# Two helices over an exposed phenylalanine: a minibinder for a colanic acid acetyltransferase

A phenylalanine stands in a surface loop of the target, colanic acid biosynthesis acetyltransferase from a Verrucomicrobiota bacterium, and both helices of a 63-residue minibinder meet over its ring. All structures and binding effects described here come from computation, not experiment.

Target sequence: MANALCACSGNSAVFEAKIEGTPFVHSRARIAIPWNLTLRDRACVGDRSNAYSLGEIEVGERATVAQEVYLSTASHDFSQASMPLTVAKISVGADAFIGARAFVLPGVTIGERSVIGACSVVTEDVPSDVFAAGNPCRVLRPR

Starting binder: QRVFFSPEEFRKFQRETIKDIAGDLGVEVDEDDFSIDEDDISFLSDEEKKIAKDFIEYFFLFN

That phenylalanine is F97. To one side of it the target presents V115, F131, R141 and R143; to the other lie C44, F24 and a stretch near the N-terminus that meets the binder's opening loop. Each step makes one or more substitutions in the parent sequence, meaning the best binder found up to that point.

## I21V

Against the parent sequence, I21V is predicted to be worse. In the parent, I21 of the binder's first helix rests on the target's F97, V115 and F131, whereas the variant cannot be placed on the target with confidence. Valine keeps the branching of isoleucine but is one carbon shorter, which suggests that this hydrophobic patch needs the full reach of the side chain. Isoleucine stays.

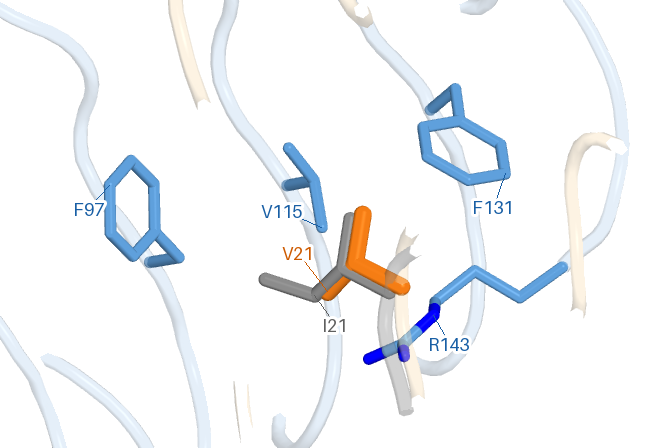
I21V beside the target's F97, V115, F131 and R143, with the old side chain in gray, the new one in orange and target residues in blue. These views use one predicted model apiece and draw its polar contacts as dashes; the discussion ignores those that don't recur across predictions.

## D24Y

The D24Y variant is predicted to associate with the target less readily than the parent. Binder D24, also in the first helix, lies against the target's F131 and R143, forms a salt bridge with R143, and hydrogen-bonds through its backbone to R141. With tyrosine, no dependable binding mode emerges. A bulky neutral ring cannot pair with arginine as a carboxylate does, and the lost charge is a plausible cause. Aspartate is retained.

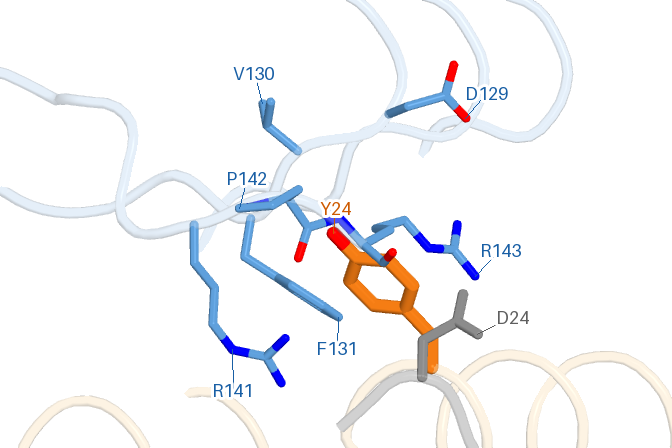
D24Y, laid onto the parent's pose, near the target's F131, R141 and R143.

## R11N/E47Q/E48G/Y58W

Predicted affinity after R11N/E47Q/E48G/Y58W stands below that of the parent sequence. Binder R11 has no lasting contact to lose, but the other residues anchor the second helix: E47 touches the target's L140, E48 forms a salt bridge with R141, and Y58 covers T64, A66 and F97. The variant's position on the target is uncertain. Lost negative charge, a helix-weakening glycine and a larger ring could each contribute, and the set is discarded.

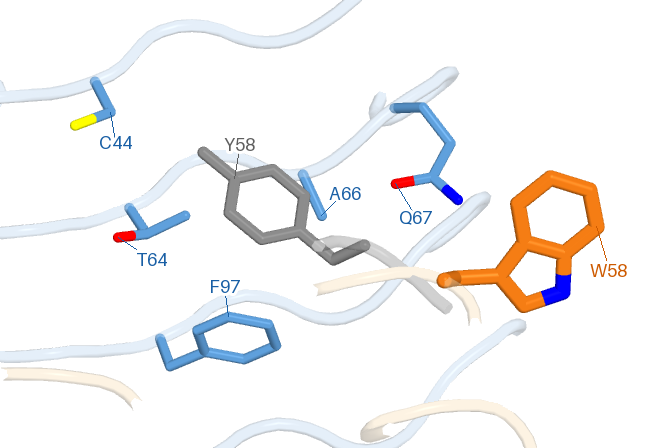
Y58W, laid onto the parent's pose, with the target's T64, A66, Q67 and F97.

## R11H/L25K/I51V/Y58D

R11H/L25K/I51V/Y58D compares unfavorably with the parent in predicted binding. Binder L25 and I51 approach the target's F131 from different helices, while Y58 lies on F97. These substitutions put charges at two of those positions and shorten the third, and the model no longer settles on a complex. Poorer nonpolar cover for the phenylalanines is a reasonable explanation, although no single substitution can be blamed. The parent is unchanged.

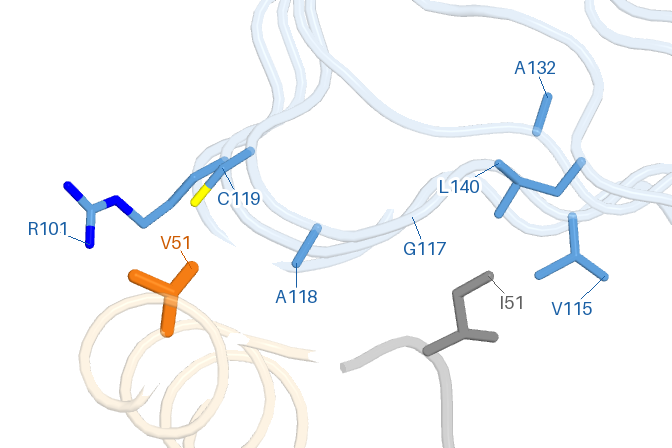
I51V, laid onto the parent's pose, among the target's V115, G117, A118 and L140.

## R2I

With R2I, the binder is expected to associate less readily than the parent. R2 sits in the binder's opening loop and only brushes the target's I19, G21 and T22, yet the isoleucine variant has no reliable docked arrangement. Such light contacts do not explain the result. Arginine remains.

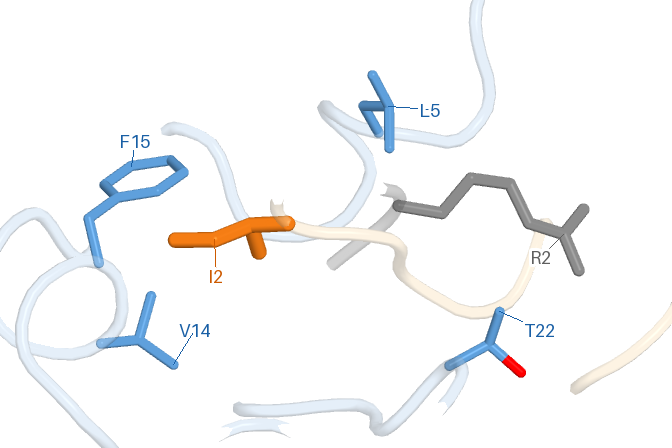
R2I near the target's L5, V14, F15 and T22.

## F5M

Modelled affinity after F5M rises above that of the parent sequence. In the binder's opening loop, F5 lies against the target's F24 and R42. Methionine keeps both partners and adds a backbone-to-backbone hydrogen bond with the target's P23, while binder Q14 gains a hydrogen bond to T64. A flexible, unbranched side chain may let the loop settle closer than a rigid ring allows. The F5M variant becomes the parent.

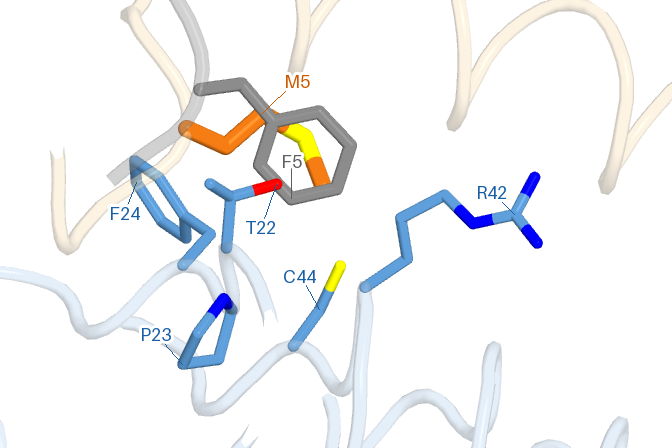
F5M with the target's P23, F24, R42 and C44.

## S6D

Set beside the parent, S6D is predicted to be about equivalent. Binder S6, just ahead of the first helix, grazes the target's N3, and aspartate finds no steady partner. Both side chains are common at the start of a helix, and neither appears to offer the target much. With nothing gained, serine is kept.

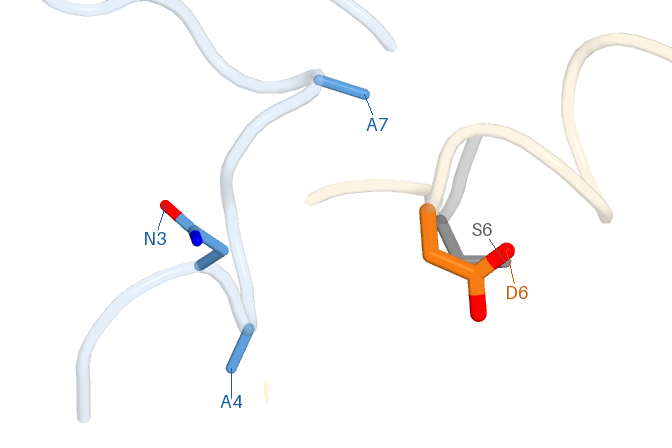
S6D near the target's N3, A4 and A7.

## V3I/D20Y/Y58N/L61H

The V3I/D20Y/Y58N/L61H variant is predicted to associate far less readily than the parent. Before the change, binder V3 meets the target's I19, D20 skims R143, Y58 lies on A66 and F97, and L61 meets Q67. Afterward the complex is poorly defined. Replacing the ring at position 58 with a small amide is a natural suspect, but this step cannot separate it from the other substitutions. None is adopted.

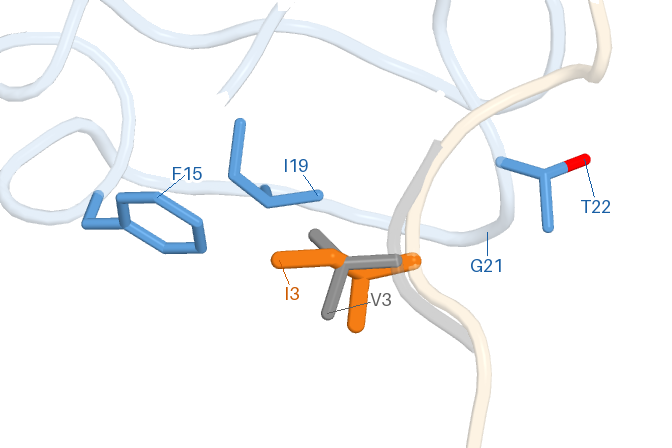
V3I beside the target's F15, I19, G21 and T22.

## D24T

Computed affinity after D24T falls far below that of the parent sequence. The parent's salt bridge to the target's R143 and backbone hydrogen bond to R141 give way to a model with no trustworthy placement. Threonine is small and tyrosine large, yet both do poorly here, which points to their shared lack of negative charge. Threonine's branching may also strain the helix. Aspartate stays.

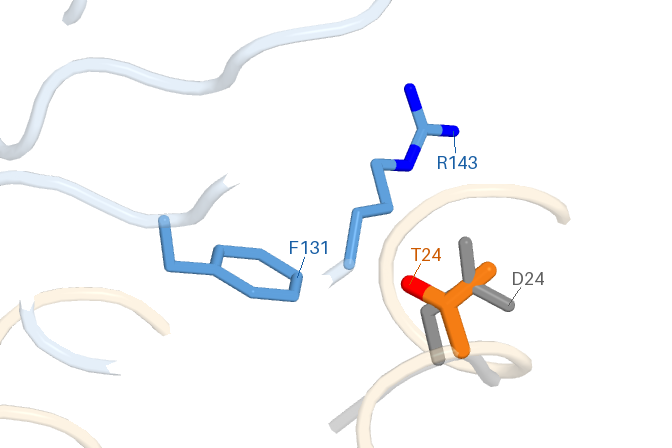
D24T next to the target's F131 and R143.

## F4M/D24Q/L25F/I51S

Relative to the parent, F4M/D24Q/L25F/I51S is far worse in predicted binding. Binder F4 nestles among the target's V14, F15, I19 and P23. At the other end of the interface, D24 and L25 meet F131, which I51 now touches only lightly. The variant alters both ends and yields no convincing complex. Another neutral residue at position 24 fits the earlier pattern, though the accompanying substitutions prevent a firm attribution. The set is dropped.

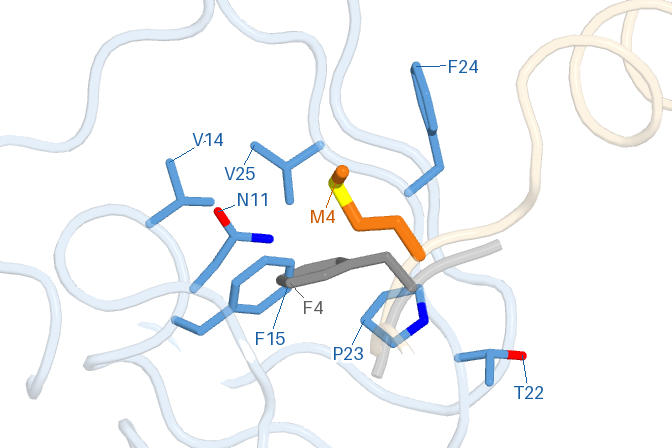
F4M among the target's V14, F15, P23 and F24.

## F4I/I18V/I51Y/D54S

The binder carrying F4I/I18V/I51Y/D54S is expected to associate much less readily than the parent. It gives up the F4 ring, shortens I18 where it meets the target's F97, trims D54 beside A118, and puts a large ring at position 51 near G117 and F131. Where this variant would sit is unresolved. Gaps in some places and crowding in another could both be responsible. The parent stands.

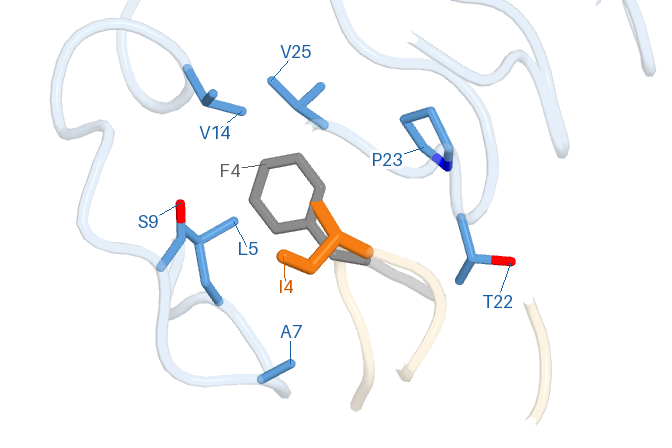
F4I near the target's L5, V14, T22 and P23.

## V3A/F13Q/D20L/L61S

Predicted affinity after V3A/F13Q/D20L/L61S stands far above that of the parent sequence. Binder F13 had rested on the target's C44 and R62; glutamine instead hydrogen-bonds to the backbone of R42. A3 and S61 touch the target more lightly than their predecessors, and L20, like D20, only skims R143.

Elsewhere, binder F4 reaches the target's C8, M5 reaches C44, and K50 hydrogen-bonds to the backbone of A118, while T17 leaves F97 and F55 leaves V115. Less bulk at the edges may let the binder seat itself better, but the credit belongs to the group. All four substitutions enter the parent.

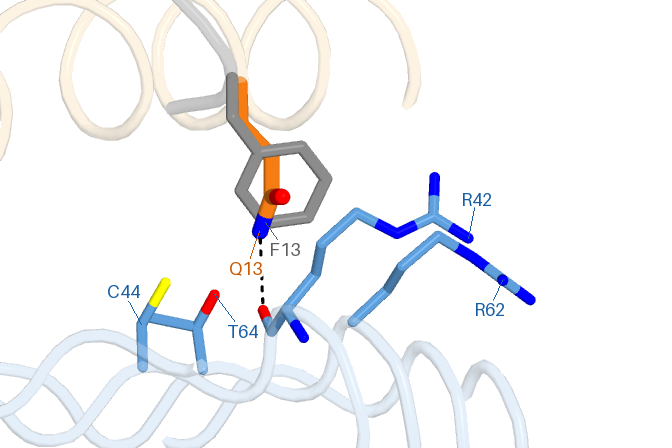
F13Q with the target's R42, C44, R62 and T64.

## F55Q

Compared with this new parent, F55Q is predicted to be far worse. F55, in the binder's second helix, lies against the target's F97, whereas glutamine holds no persistent contact. Binder L25 also loses touch with R141. A polar amide is probably a poor replacement for nonpolar surface beside the target's ring, and the substitution is rejected.

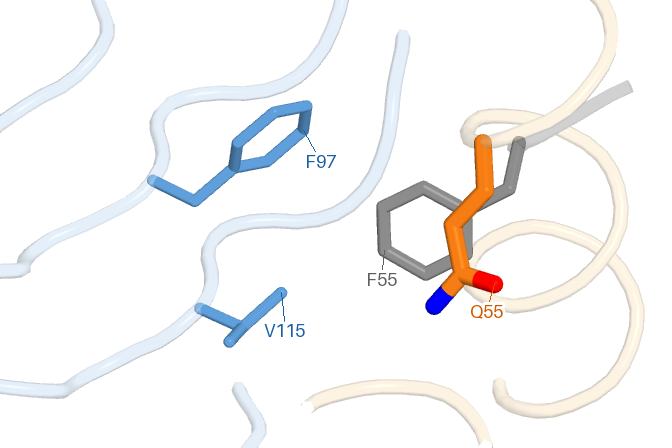
F55Q beside the target's F97 and V115.

## P7Q/F10Y/Q14M/L25Y

The P7Q/F10Y/Q14M/L25Y variant associates far less readily than the parent in the prediction. Both new tyrosines keep their predecessors' target partners, F24 and C44 for position 10, and F131 and R141 for position 25. However, M14 can only lean on C44 and T64 where Q14 made a hydrogen bond to T64, and Q7 trades proline's contact with the target's C6 for a faint one with F24.

Binder T17 and F55 regain their earlier contacts, but F4 leaves the target's C8, M5 leaves C44, and D24 loses its backbone hydrogen bond to R141. The new packing apparently does not repay these losses, and the set is not kept.

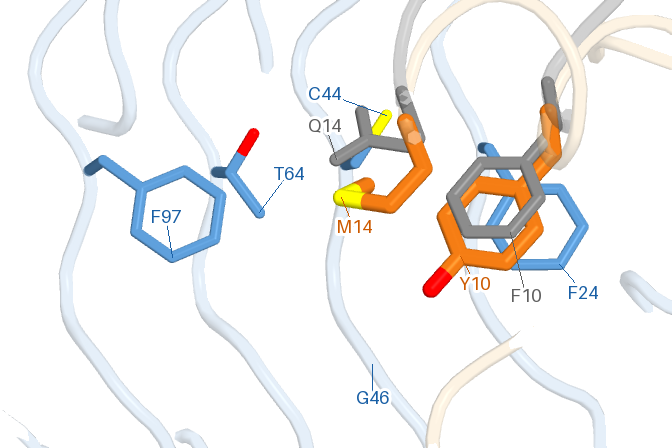
F10Y and Q14M with the target's F24, C44, T64 and F97.

## Y58R

Modelled affinity after Y58R lies far below that of the parent sequence. Binder Y58 covers the target's A66 and F97. Arginine gives up that packing, makes a backbone hydrogen bond to Q67, and brings its positive charge close to the target's R101.

The binder shifts, gaining hydrogen bonds from R2 to the backbone of the target's F15 and A17, but losing the salt bridge from E57 to R101 and the hydrogen bond from K50 to A118. Repulsion and lost ring packing are likely causes. Variants with tryptophan, aspartate or asparagine here also did worse, though always alongside other substitutions. Tyrosine stays.

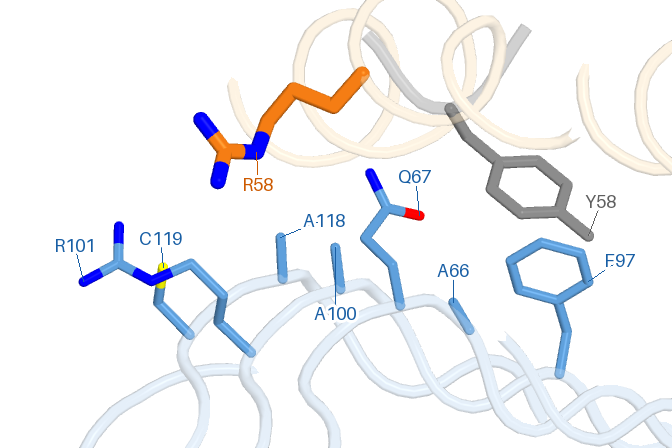
Y58R near the target's A66, Q67, F97 and R101.

## F55L

Against the parent, F55L is predicted to be better. Leucine keeps the contact that phenylalanine made with the target's F97. Binder L25 loses its contact with R141, as it did with F55Q, so that loss does not distinguish the two outcomes. Together they suggest that position 55 needs a hydrophobic side chain, though not an aromatic one. The contacts do not show why leucine is preferred. F55L joins the parent sequence.

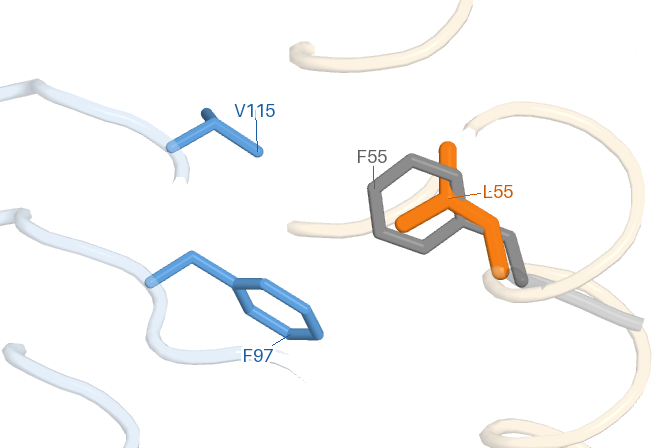
F55L beside the target's F97 and V115.

## M5I/F10L/L20N/E47D

With M5I/F10L/L20N/E47D, the binder is predicted to associate far less readily than the parent. Binder I5 merely grazes the target's T22, giving up methionine's backbone hydrogen bond and its packing on P23, F24, R42 and C44. L10 keeps the target's F24 but not C44, and D47 keeps L140 but loses the salt bridge that E47 has by now formed with R138. N20 still only skims R143.

The hydrogen bonds from binder Q14 and K50 also disappear, while F62 gains a contact with the target's F24. Shorter side chains seem to loosen the interface in several places at once, and the set is discarded.

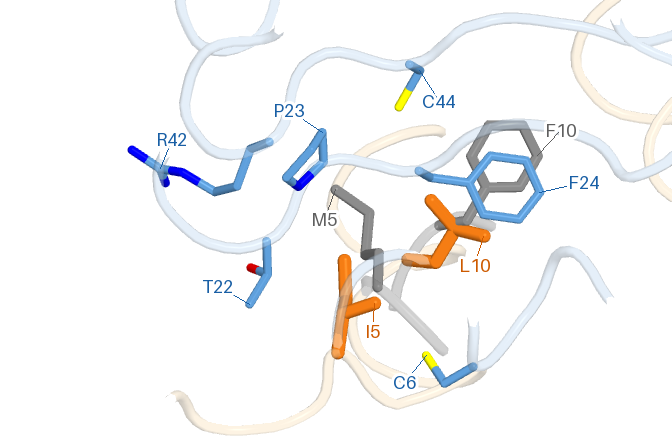
M5I and F10L with the target's T22, P23, F24, R42 and C44.

## The resulting binder

The best design overall carries V3A/F5M/F13Q/D20L/F55L/L61S. Its modelled interface is confident, and its predicted binding is far better than that of the starting binder.

Final binder: QRAFMSPEEFRKQQRETIKLIAGDLGVEVDEDDFSIDEDDISFLSDEEKKIAKDLIEYFFSFN

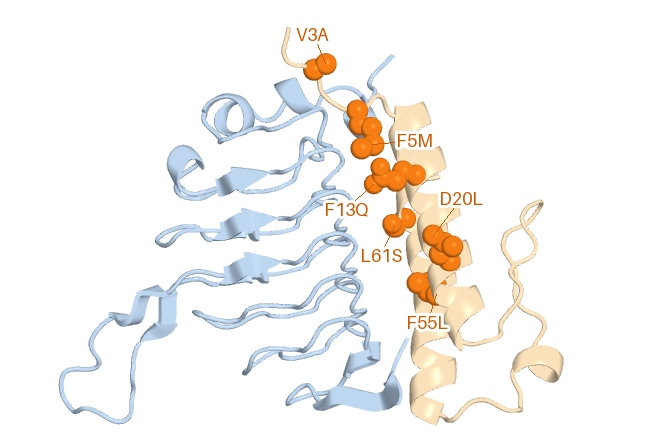
The whole final complex, with the target in pale blue, the binder in pale orange and the side chains that differ from the start as orange spheres.

## What the target asks of a binder

The predictions favor close-fitting, largely nonpolar cover for the target's F97 and F131: isoleucine at binder position 21, leucine at 55 and tyrosine at 58, supported by L25 and I51. Near the target's F24 and N-terminal stretch, they favor methionine at position 5, with F4 and F10 retained, although those two rings were changed only in groups.

Around this center, acidic binder residues face the target's arginines. D24, paired with R143, has the most direct support, and E47, E48 and E57 meet R138, R141 and R101 respectively. Binder Q13, Q14 and K50 add hydrogen bonds, and small residues at positions 3 and 61 belong to the most favorable combination.

The predictions argue against shortening I21, neutralizing D24, making position 55 polar, or placing a positive charge at position 58 beside the target's R101. They also favor keeping binder R2, for reasons its contacts do not reveal.